Biochemist: How does a nanobody grip a surface where greasy side chains lie among exposed backbone groups and acidic loops? That is the problem posed by this site on a DUF1508 domain-containing protein from Staphylococcus.

The target sequence is: MYARASIEKSFYILNHGKEYKIDLINADDSKDLDYDYYAVAYRDGVNKSVGADSVREAESKANEAVDLVMDALNEK

The starting nanobody is: EVQLAESGGGLVEPGGSLRLSCAASGRTFSSLNLGWGRQAPGKQRELVATILPFGITFYVDSVKGRFTISRDNAKNTVYLQMNSLKPEDTAVYYCNAARLSYGRGSPDSWGQGTQVTVSS

Predicted starting complex, target first:
Amino acid sequence: MYARASIEKSFYILNHGKEYKIDLINADDSKDLDYDYYAVAYRDGVNKSVGADSVREAESKANEAVDLVMDALNEK
Amino acid sequence: EVQLAESGGGLVEPGGSLRLSCAASGRTFSSLNLGWGRQAPGKQRELVATILPFGITFYVDSVKGRFTISRDNAKNTVYLQMNSLKPEDTAVYYCNAARLSYGRGSPDSWGQGTQVTVSS
């Protein structure tokens, strides 16, 4: 059984000329996870996430998730 | 640490299908970001599909619409359904596991690989 979650909001962040898709995830029904909410960023097959205690906090951390994707793609 | 074991590889004709399976043991499976990577001869390994604990999936463009990743947390298993296979899909396929929500310092776990060969 998958952990149950829903996408609260999706948008794009432009960073150094590259587009990163952001999904804000409500995962409060998932007891095995460390956080109830996540900001997930992705580009070029790489995804990274940061956890939060509310959807508003997750949104405020979207750029942090982008930085993690940039690091994984070896970009600055 | 998670131990991963792949199965389901084989020889298939272009246009054919295969379903790969990966059994996981060790840490709590349901909290892991799972995926499949592949490595063709002379190339670096690339992640082609990932599935988050919430069931949200990501694919590279070259397999989008043809491959489907899924997970069964009750069986500690992740699957890759590969349809419309092409010769360029020929590679060793590796199961991948990583912790959700972490930076570059978090090591991934990889399986031993299963060979997929697409040729006439």

Structural biologist: Every structure and outcome here is a computed prediction, with no binding measurement behind it. At the start, the binder's CDR2 loop covers a largely hydrophobic patch that includes the target's Ala5, Ile25, Tyr38 and Val40. CDR1 hydrogen-bonds to the target's Asp32 and Asn47, while CDR3 meets a target strand at Ser49 and Gly51 and a helix at Asp71.

Biochemist: What does Pro107→Lys, in CDR3, do?

Structural biologist: This candidate is predicted to bind better and becomes the running best. Neither proline nor lysine keeps a steady hold on the target, so the contacts don't explain the gain.

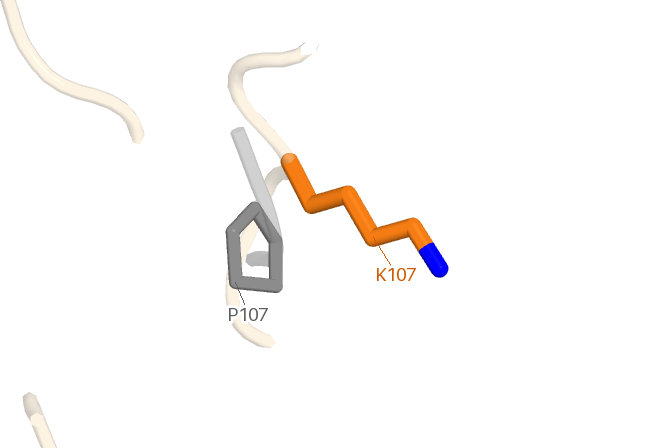
Pro107→Lys, with no target residue near enough to draw; close-ups show the old side chain in gray, the new one in orange and target residues in blue. These views use one predicted model apiece and draw its polar contacts as dashes; some don't hold up in repeat predictions, and the text doesn't count them.

Biochemist: What about Phe54→Leu, in CDR2?

Structural biologist: It is predicted to be severely damaging, so Phe54 stays. The ring nestles among the target's Ala5, Ile25, Ala27, Leu33 and Tyr38, whereas the leucine variant cannot be placed reliably. Leucine is hydrophobic too, but may be too small to span that patch.

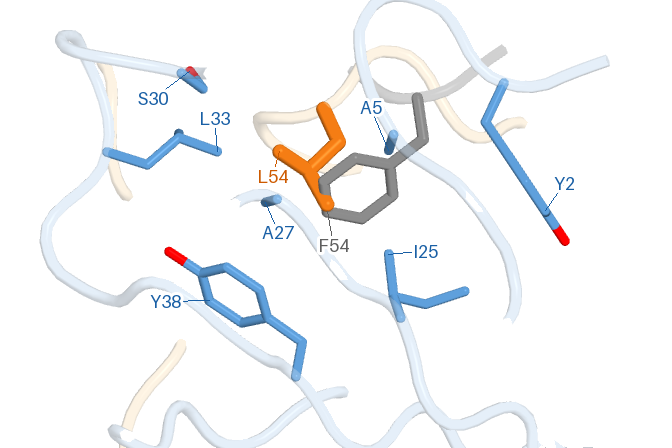
Phe54→Leu, with the target's Ala5, Ile25, Ala27, Leu33 and Tyr38.

Biochemist: And Gly55→Ser in CDR2, together with Arg104→Phe in CDR3?

Structural biologist: That makes a poorer predicted binder, and neither mutation is kept. Gly55 has no stable target partner, while Arg104 forms a salt bridge with the target's Asp71 that phenylalanine cannot make. This is a plausible cost, but the new binding geometry is uncertain and either mutation could be responsible.

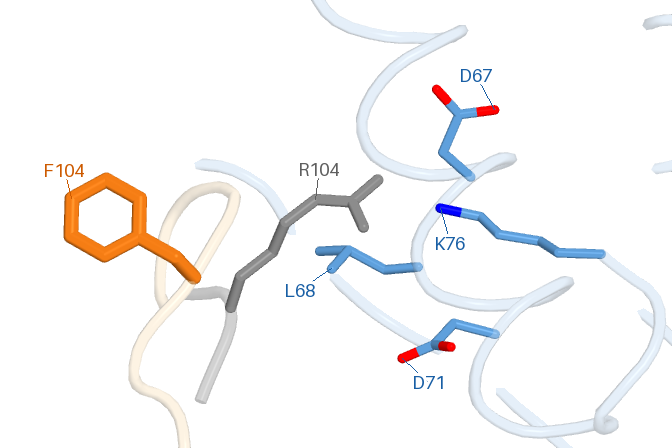
Arg104→Phe, with the target's Asp67, Leu68, Asp71 and Lys76.

Biochemist: How does Ser101→Arg fare, in CDR3?

Structural biologist: It is predicted to bind far worse and is dropped. The serine rests against the target's Tyr35 and hydrogen-bonds to its backbone at Gly51. With arginine, no dependable arrangement emerges, perhaps because such a long side chain cannot fit so close to the strand.

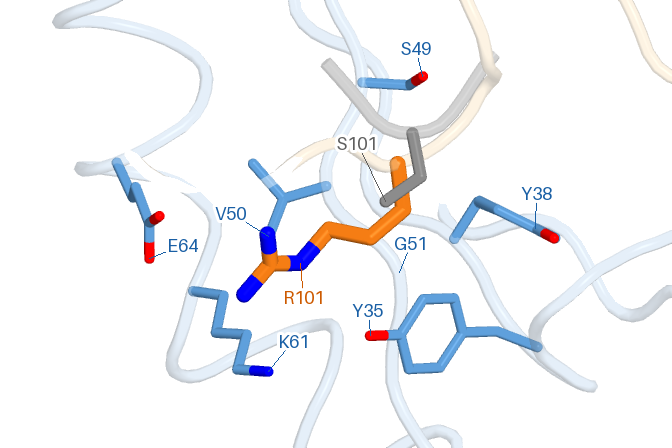
Ser101→Arg, with the target's Tyr35, Tyr38, Ser49, Val50 and Gly51.

Biochemist: And Ser101→Gly?

Structural biologist: This is predicted to be beneficial and joins the running best. In place of serine's contacts, glycine hydrogen-bonds through its own backbone to the target's Ser49 and Gly51. Removing the side chain probably lets the loop lie closer to the strand. Elsewhere, the binder's Pro53 and framework Asn73 gain bonds to the target backbone at Ala3 and Met1, respectively, although its Leu100 loses a backbone bond to Ser49.

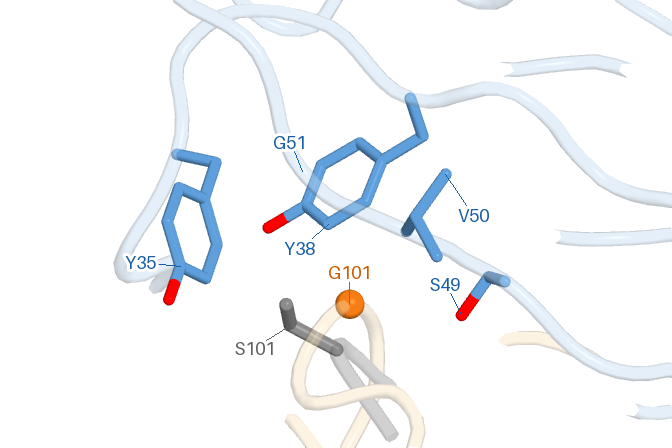
Ser101→Gly, with the target's Tyr35, Tyr38, Ser49, Val50 and Gly51.

Biochemist: What happens next door, with Leu100→Arg?

Structural biologist: The candidate is a far poorer predicted binder, so leucine remains. Leu100 lies against the target's Tyr38 and Ser49, and the arginine variant has no trustworthy placement. I would infer that a long, charged side chain suits this packing site badly.

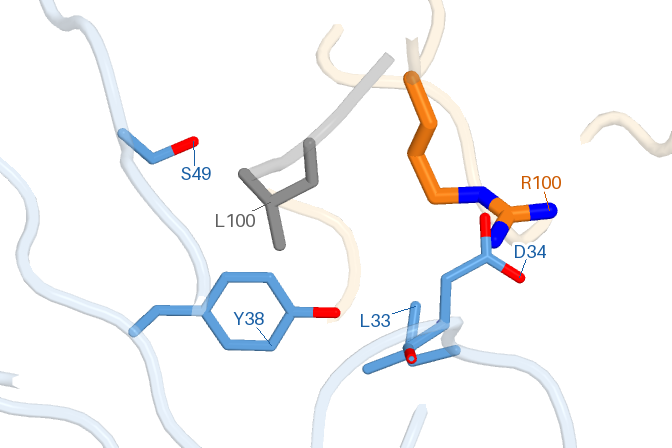
Leu100→Arg laid onto the earlier design's pose, with the target's Leu33, Asp34, Tyr38 and Ser49.

Biochemist: What does Ser31→Asn do, in CDR1?

Structural biologist: It is predicted to be advantageous and is carried forward. Serine only grazes the target's Asp32 and Leu33, whereas asparagine settles against Leu33 and hydrogen-bonds to Asp34. Its amide seems to have the reach to serve as a donor to this acidic loop. The binder's Ser30 also gains packing against Asp32.

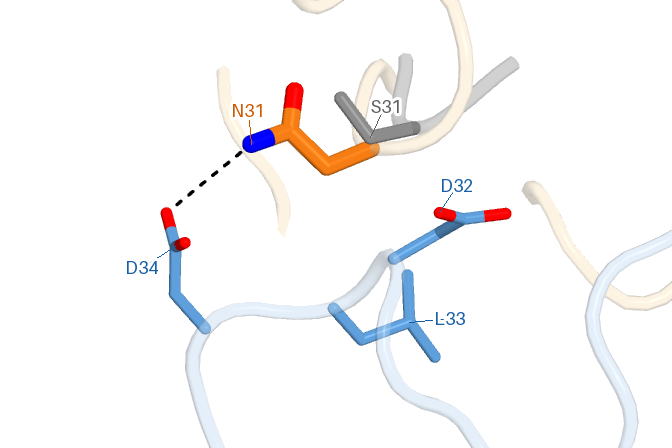
Ser31→Asn, with the target's Asp32, Leu33 and Asp34.

Biochemist: How does Phe54→Leu fare in this background?

Structural biologist: Again it is predicted to bind far worse, and Phe54 is retained. Leucine keeps the ring's contacts with the target's Ala5 and Leu33 but misses Ile25, which the binder's Ile56 picks up. The binder's Pro53, Arg71 and Asn73 also lose contacts with the target's N-terminus, suggesting that the ring helps seat the surrounding interface.

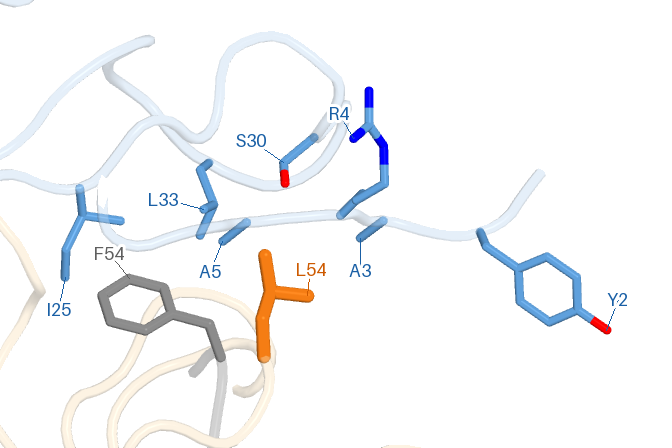
Phe54→Leu, with the target's Tyr2, Ala3, Ala5, Ile25 and Leu33.

Biochemist: What about Gly101→Thr, in CDR3?

Structural biologist: That is predicted to be strongly deleterious and is discarded. Threonine presses against the target's Tyr38, Ser49 and Val50, but glycine's backbone bonds to Ser49 and Gly51 disappear. The binder's Arg99 and Tyr102 also let go of the target's Asp34. The branched side chain appears to prop the loop away from its partners.

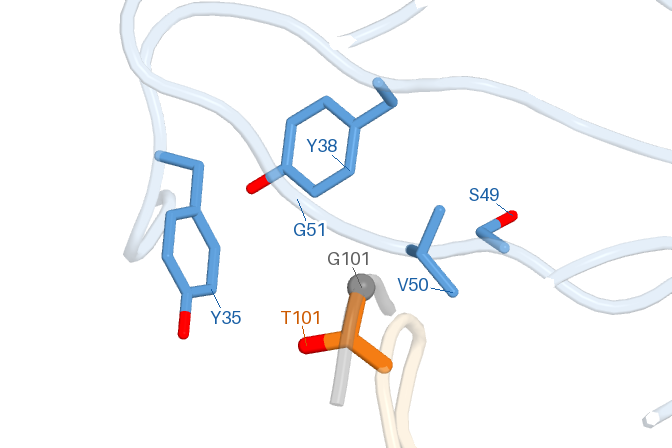
Gly101→Thr, with the target's Tyr35, Tyr38, Ser49, Val50 and Gly51.

Biochemist: And Gly103→Leu, further along that loop?

Structural biologist: Predicted binding is far worse, so the running best stands. Gly103 pairs backbone to backbone with the target's Ser49, while leucine finds no lasting contact. The binder's Tyr102 takes over that pairing, and its Gly101 loses the bond to the target's Gly51, as though the loop has slipped along the strand.

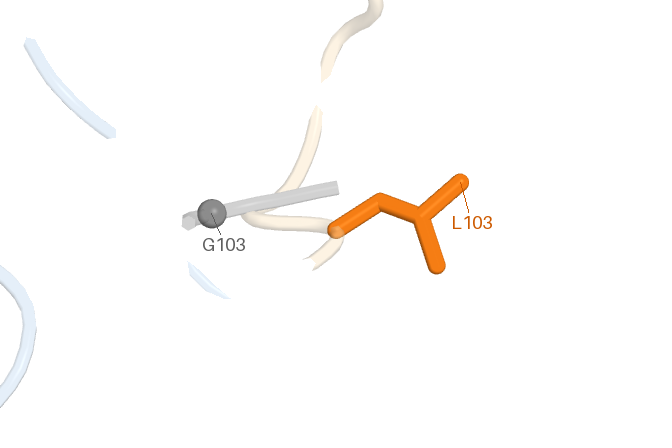
Gly103→Leu, with the old binder laid onto the new pose and no target residue near enough to draw.

Biochemist: What comes of Gly101→Ile?

Structural biologist: It gives a much poorer predicted binder, and glycine stays. Isoleucine touches the target's Tyr35, Tyr38, Ser49 and Val50, but forfeits the backbone bonds to Ser49 and Gly51. As with threonine, added packing apparently cannot repay the loss of close backbone pairing.

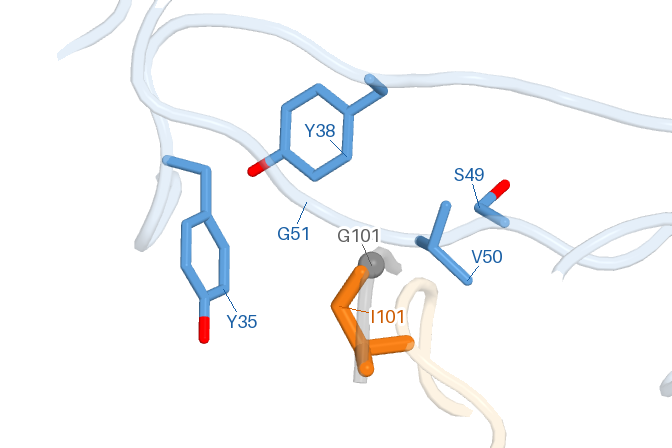
Gly101→Ile, with the target's Tyr35, Tyr38, Ser49, Val50 and Gly51.

Biochemist: How about Leu100→Phe with Gly103→Asn?

Structural biologist: Together they are predicted to be highly damaging, and both are dropped. Phenylalanine adds the target's Val40 to leucine's partners, Tyr38 and Ser49. Asparagine meets the target's Leu68 and bonds to the Ser49 backbone, replacing glycine's backbone-to-backbone pairing. Meanwhile the binder's Asn31 loses its bond to the target's Asp34. The extra bulk may disturb the fit, but neither mutation can be blamed alone.

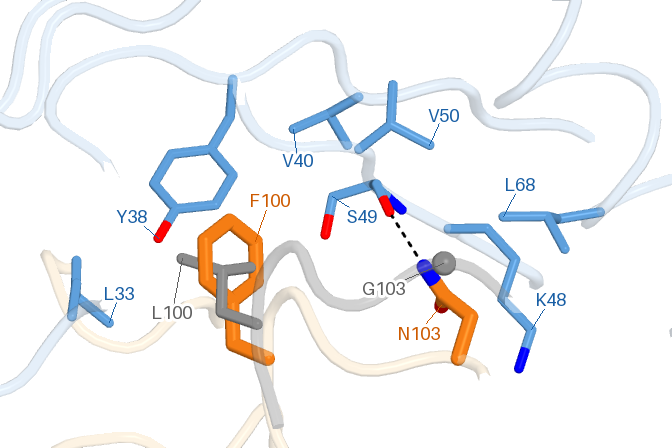
Leu100→Phe and Gly103→Asn, with the target's Tyr38, Val40, Ser49 and Leu68.

Biochemist: What does Gly55→Thr do, in CDR2?

Structural biologist: It is predicted to bind worse and is not kept. Glycine just brushes the target's Tyr2, and threonine has no persistent contact, so the interface explains little. The loop may need a backbone shape that glycine adopts more easily.

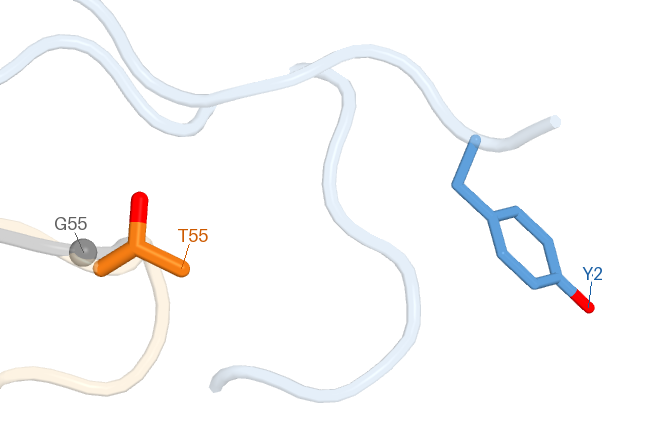
Gly55→Thr, with the target's Tyr2.

Biochemist: And Gly103→Phe, in CDR3?

Structural biologist: This is predicted to be deleterious, so Gly103 remains. The ring finds no steady partner, and glycine's backbone bond to the target's Ser49 passes to the binder's Tyr102. Gly101 also loses its bond to the target's Gly51. Leucine causes the same rearrangement, which suggests that a bulky side chain here upsets the loop's alignment.

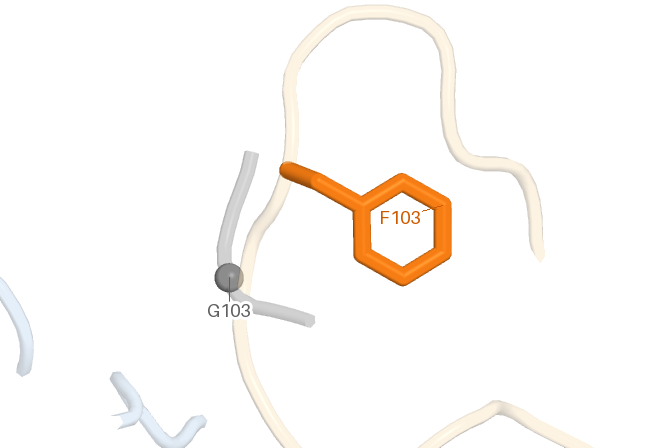
Gly103→Phe, with the old binder laid onto the new pose and no target residue near enough to draw.

Biochemist: What about Arg104→Gln?

Structural biologist: The result is a poorer predicted binder, and arginine is retained. Both side chains lean on the target's Leu68, and glutamine hydrogen-bonds to Asp71, but the binder's Asn33 loses its bond to the target's Asn47. A positive charge may suit this acidic helix better, although arginine shows no steady salt bridge in the running best at this stage.

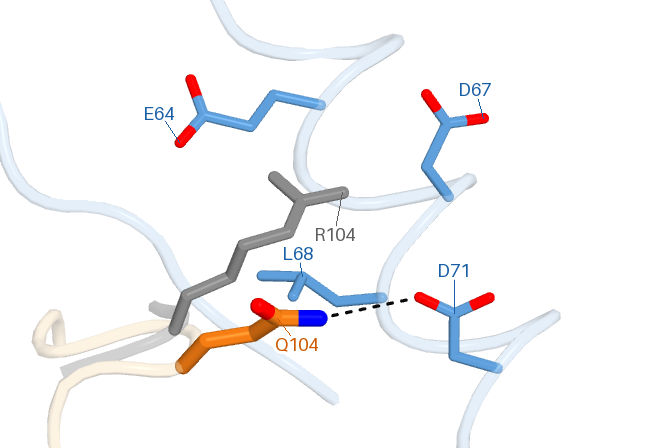
Arg104→Gln, with the target's Glu64, Asp67, Leu68 and Asp71.

Biochemist: How do Asn33→Glu in CDR1 and Ile56→Met in CDR2 fare together?

Structural biologist: This candidate is predicted to bind better and becomes the running best. Glutamate keeps asparagine's hydrogen bond to the target's Asn47 and adds one to Ser49. Methionine trades isoleucine's contact with the target's Ile7 for Asp23 and Ile25. The binder's Thr50 and Leu100 also gain packing against the target's Asn47 and Leu33, respectively. Longer reach may help at either mutated position, but the credit cannot be divided.

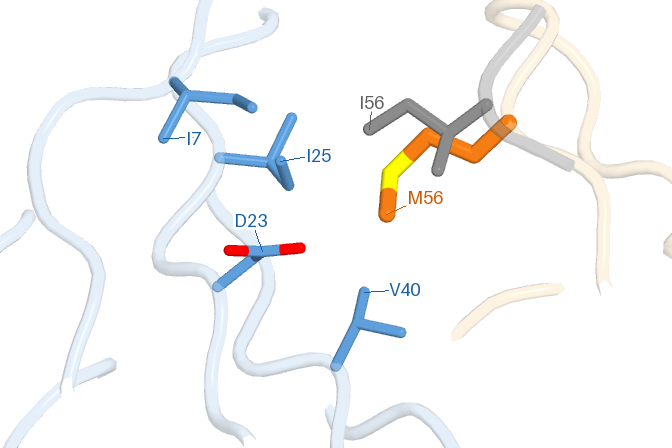
Ile56→Met, with the target's Ile7, Asp23, Ile25 and Val40.

Biochemist: What happens with Leu100→Ile, in CDR3?

Structural biologist: It is predicted to be neutral, so the running best keeps leucine. Isoleucine still meets the target's Tyr38 and swaps Leu33 for Ser49. The binder's Gly101 and Gly103 lose their backbone bonds to Ser49, while its Ser30 gains a bond to the target's Asp32. A similarly sized hydrophobic side chain seems acceptable despite these shifts.

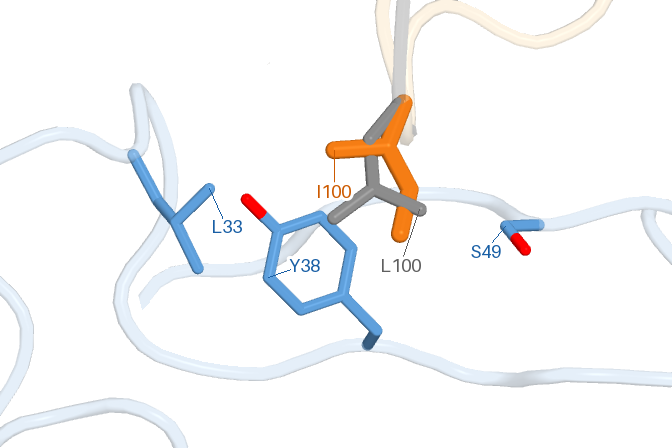
Leu100→Ile, with the target's Leu33, Tyr38 and Ser49.

Biochemist: And Gly55→Asp with Phe58→Asp, both in CDR2?

Structural biologist: The pair is predicted to bind far worse, and neither is kept. Position 55 loses its faint touch on the target's Tyr2. Phe58 lies across the target's Val40, Tyr42 and Asn47, whereas Asp58 bonds to the target backbone at Gly45. The binder shifts, gaining a salt bridge from its Asp108 to the target's Lys48 but losing the bond from its Glu33 to Asn47. Losing the aromatic cover is probably costly, though the glycine mutation may contribute too.

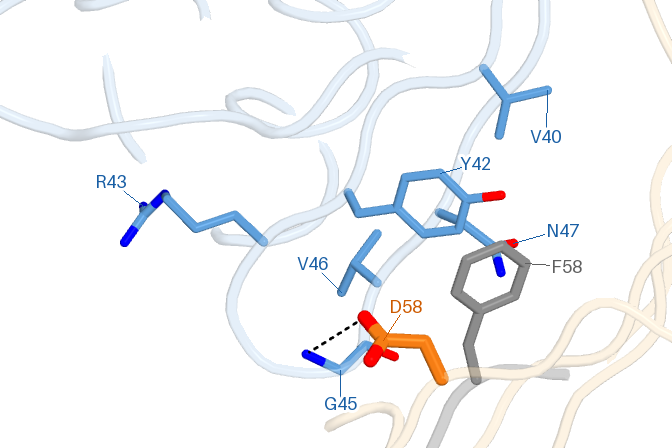
Phe58→Asp, with the target's Val40, Tyr42, Gly45 and Asn47.

Biochemist: Which design is best overall?

Structural biologist: The one carrying Ser31→Asn, Asn33→Glu, Ile56→Met, Ser101→Gly and Pro107→Lys. It is predicted to bind far better than the starting nanobody, and its interface is modelled with confidence.

Its sequence is: EVQLAESGGGLVEPGGSLRLSCAASGRTFSNLELGWGRQAPGKQRELVATILPFGMTFYVDSVKGRFTISRDNAKNTVYLQMNSLKPEDTAVYYCNAARLGYGRGSKDSWGQGTQVTVSS

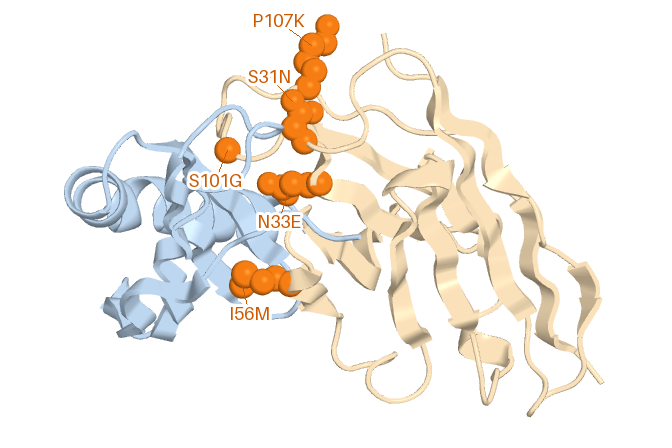
The whole final complex, with the target in pale blue, the binder in pale orange and side chains that differ from the start as orange spheres.

Biochemist: So what does this target want from a binder?

Structural biologist: The predictions favor a CDR3 whose backbone can lie against the target's Ser49 and Gly51, with glycine at binder positions 101 and 103. Beside these, they favor leucine or isoleucine at 100, against the target's Tyr38, and arginine at 104, which in the final design forms a salt bridge with the target's Asp71. Lysine is preferred to proline at 107, for no evident interface reason.

In CDR2, they favor phenylalanine at 54 over the hydrophobic patch, glycine at 55 and probably phenylalanine at 58, though that position is never changed alone. In CDR1, asparagine at 31 offers a hydrogen bond to the target's Asp34. The binder's Glu33 and Met56 are supported only as a pair.

The predictions argue against shrinking Phe54 to leucine, putting arginine at 100, bringing aspartates into 55 and 58 together, or adding side chains at 55, 101 and 103. Along the target's exposed strand, they favor close backbone hydrogen bonding over extra side-chain packing.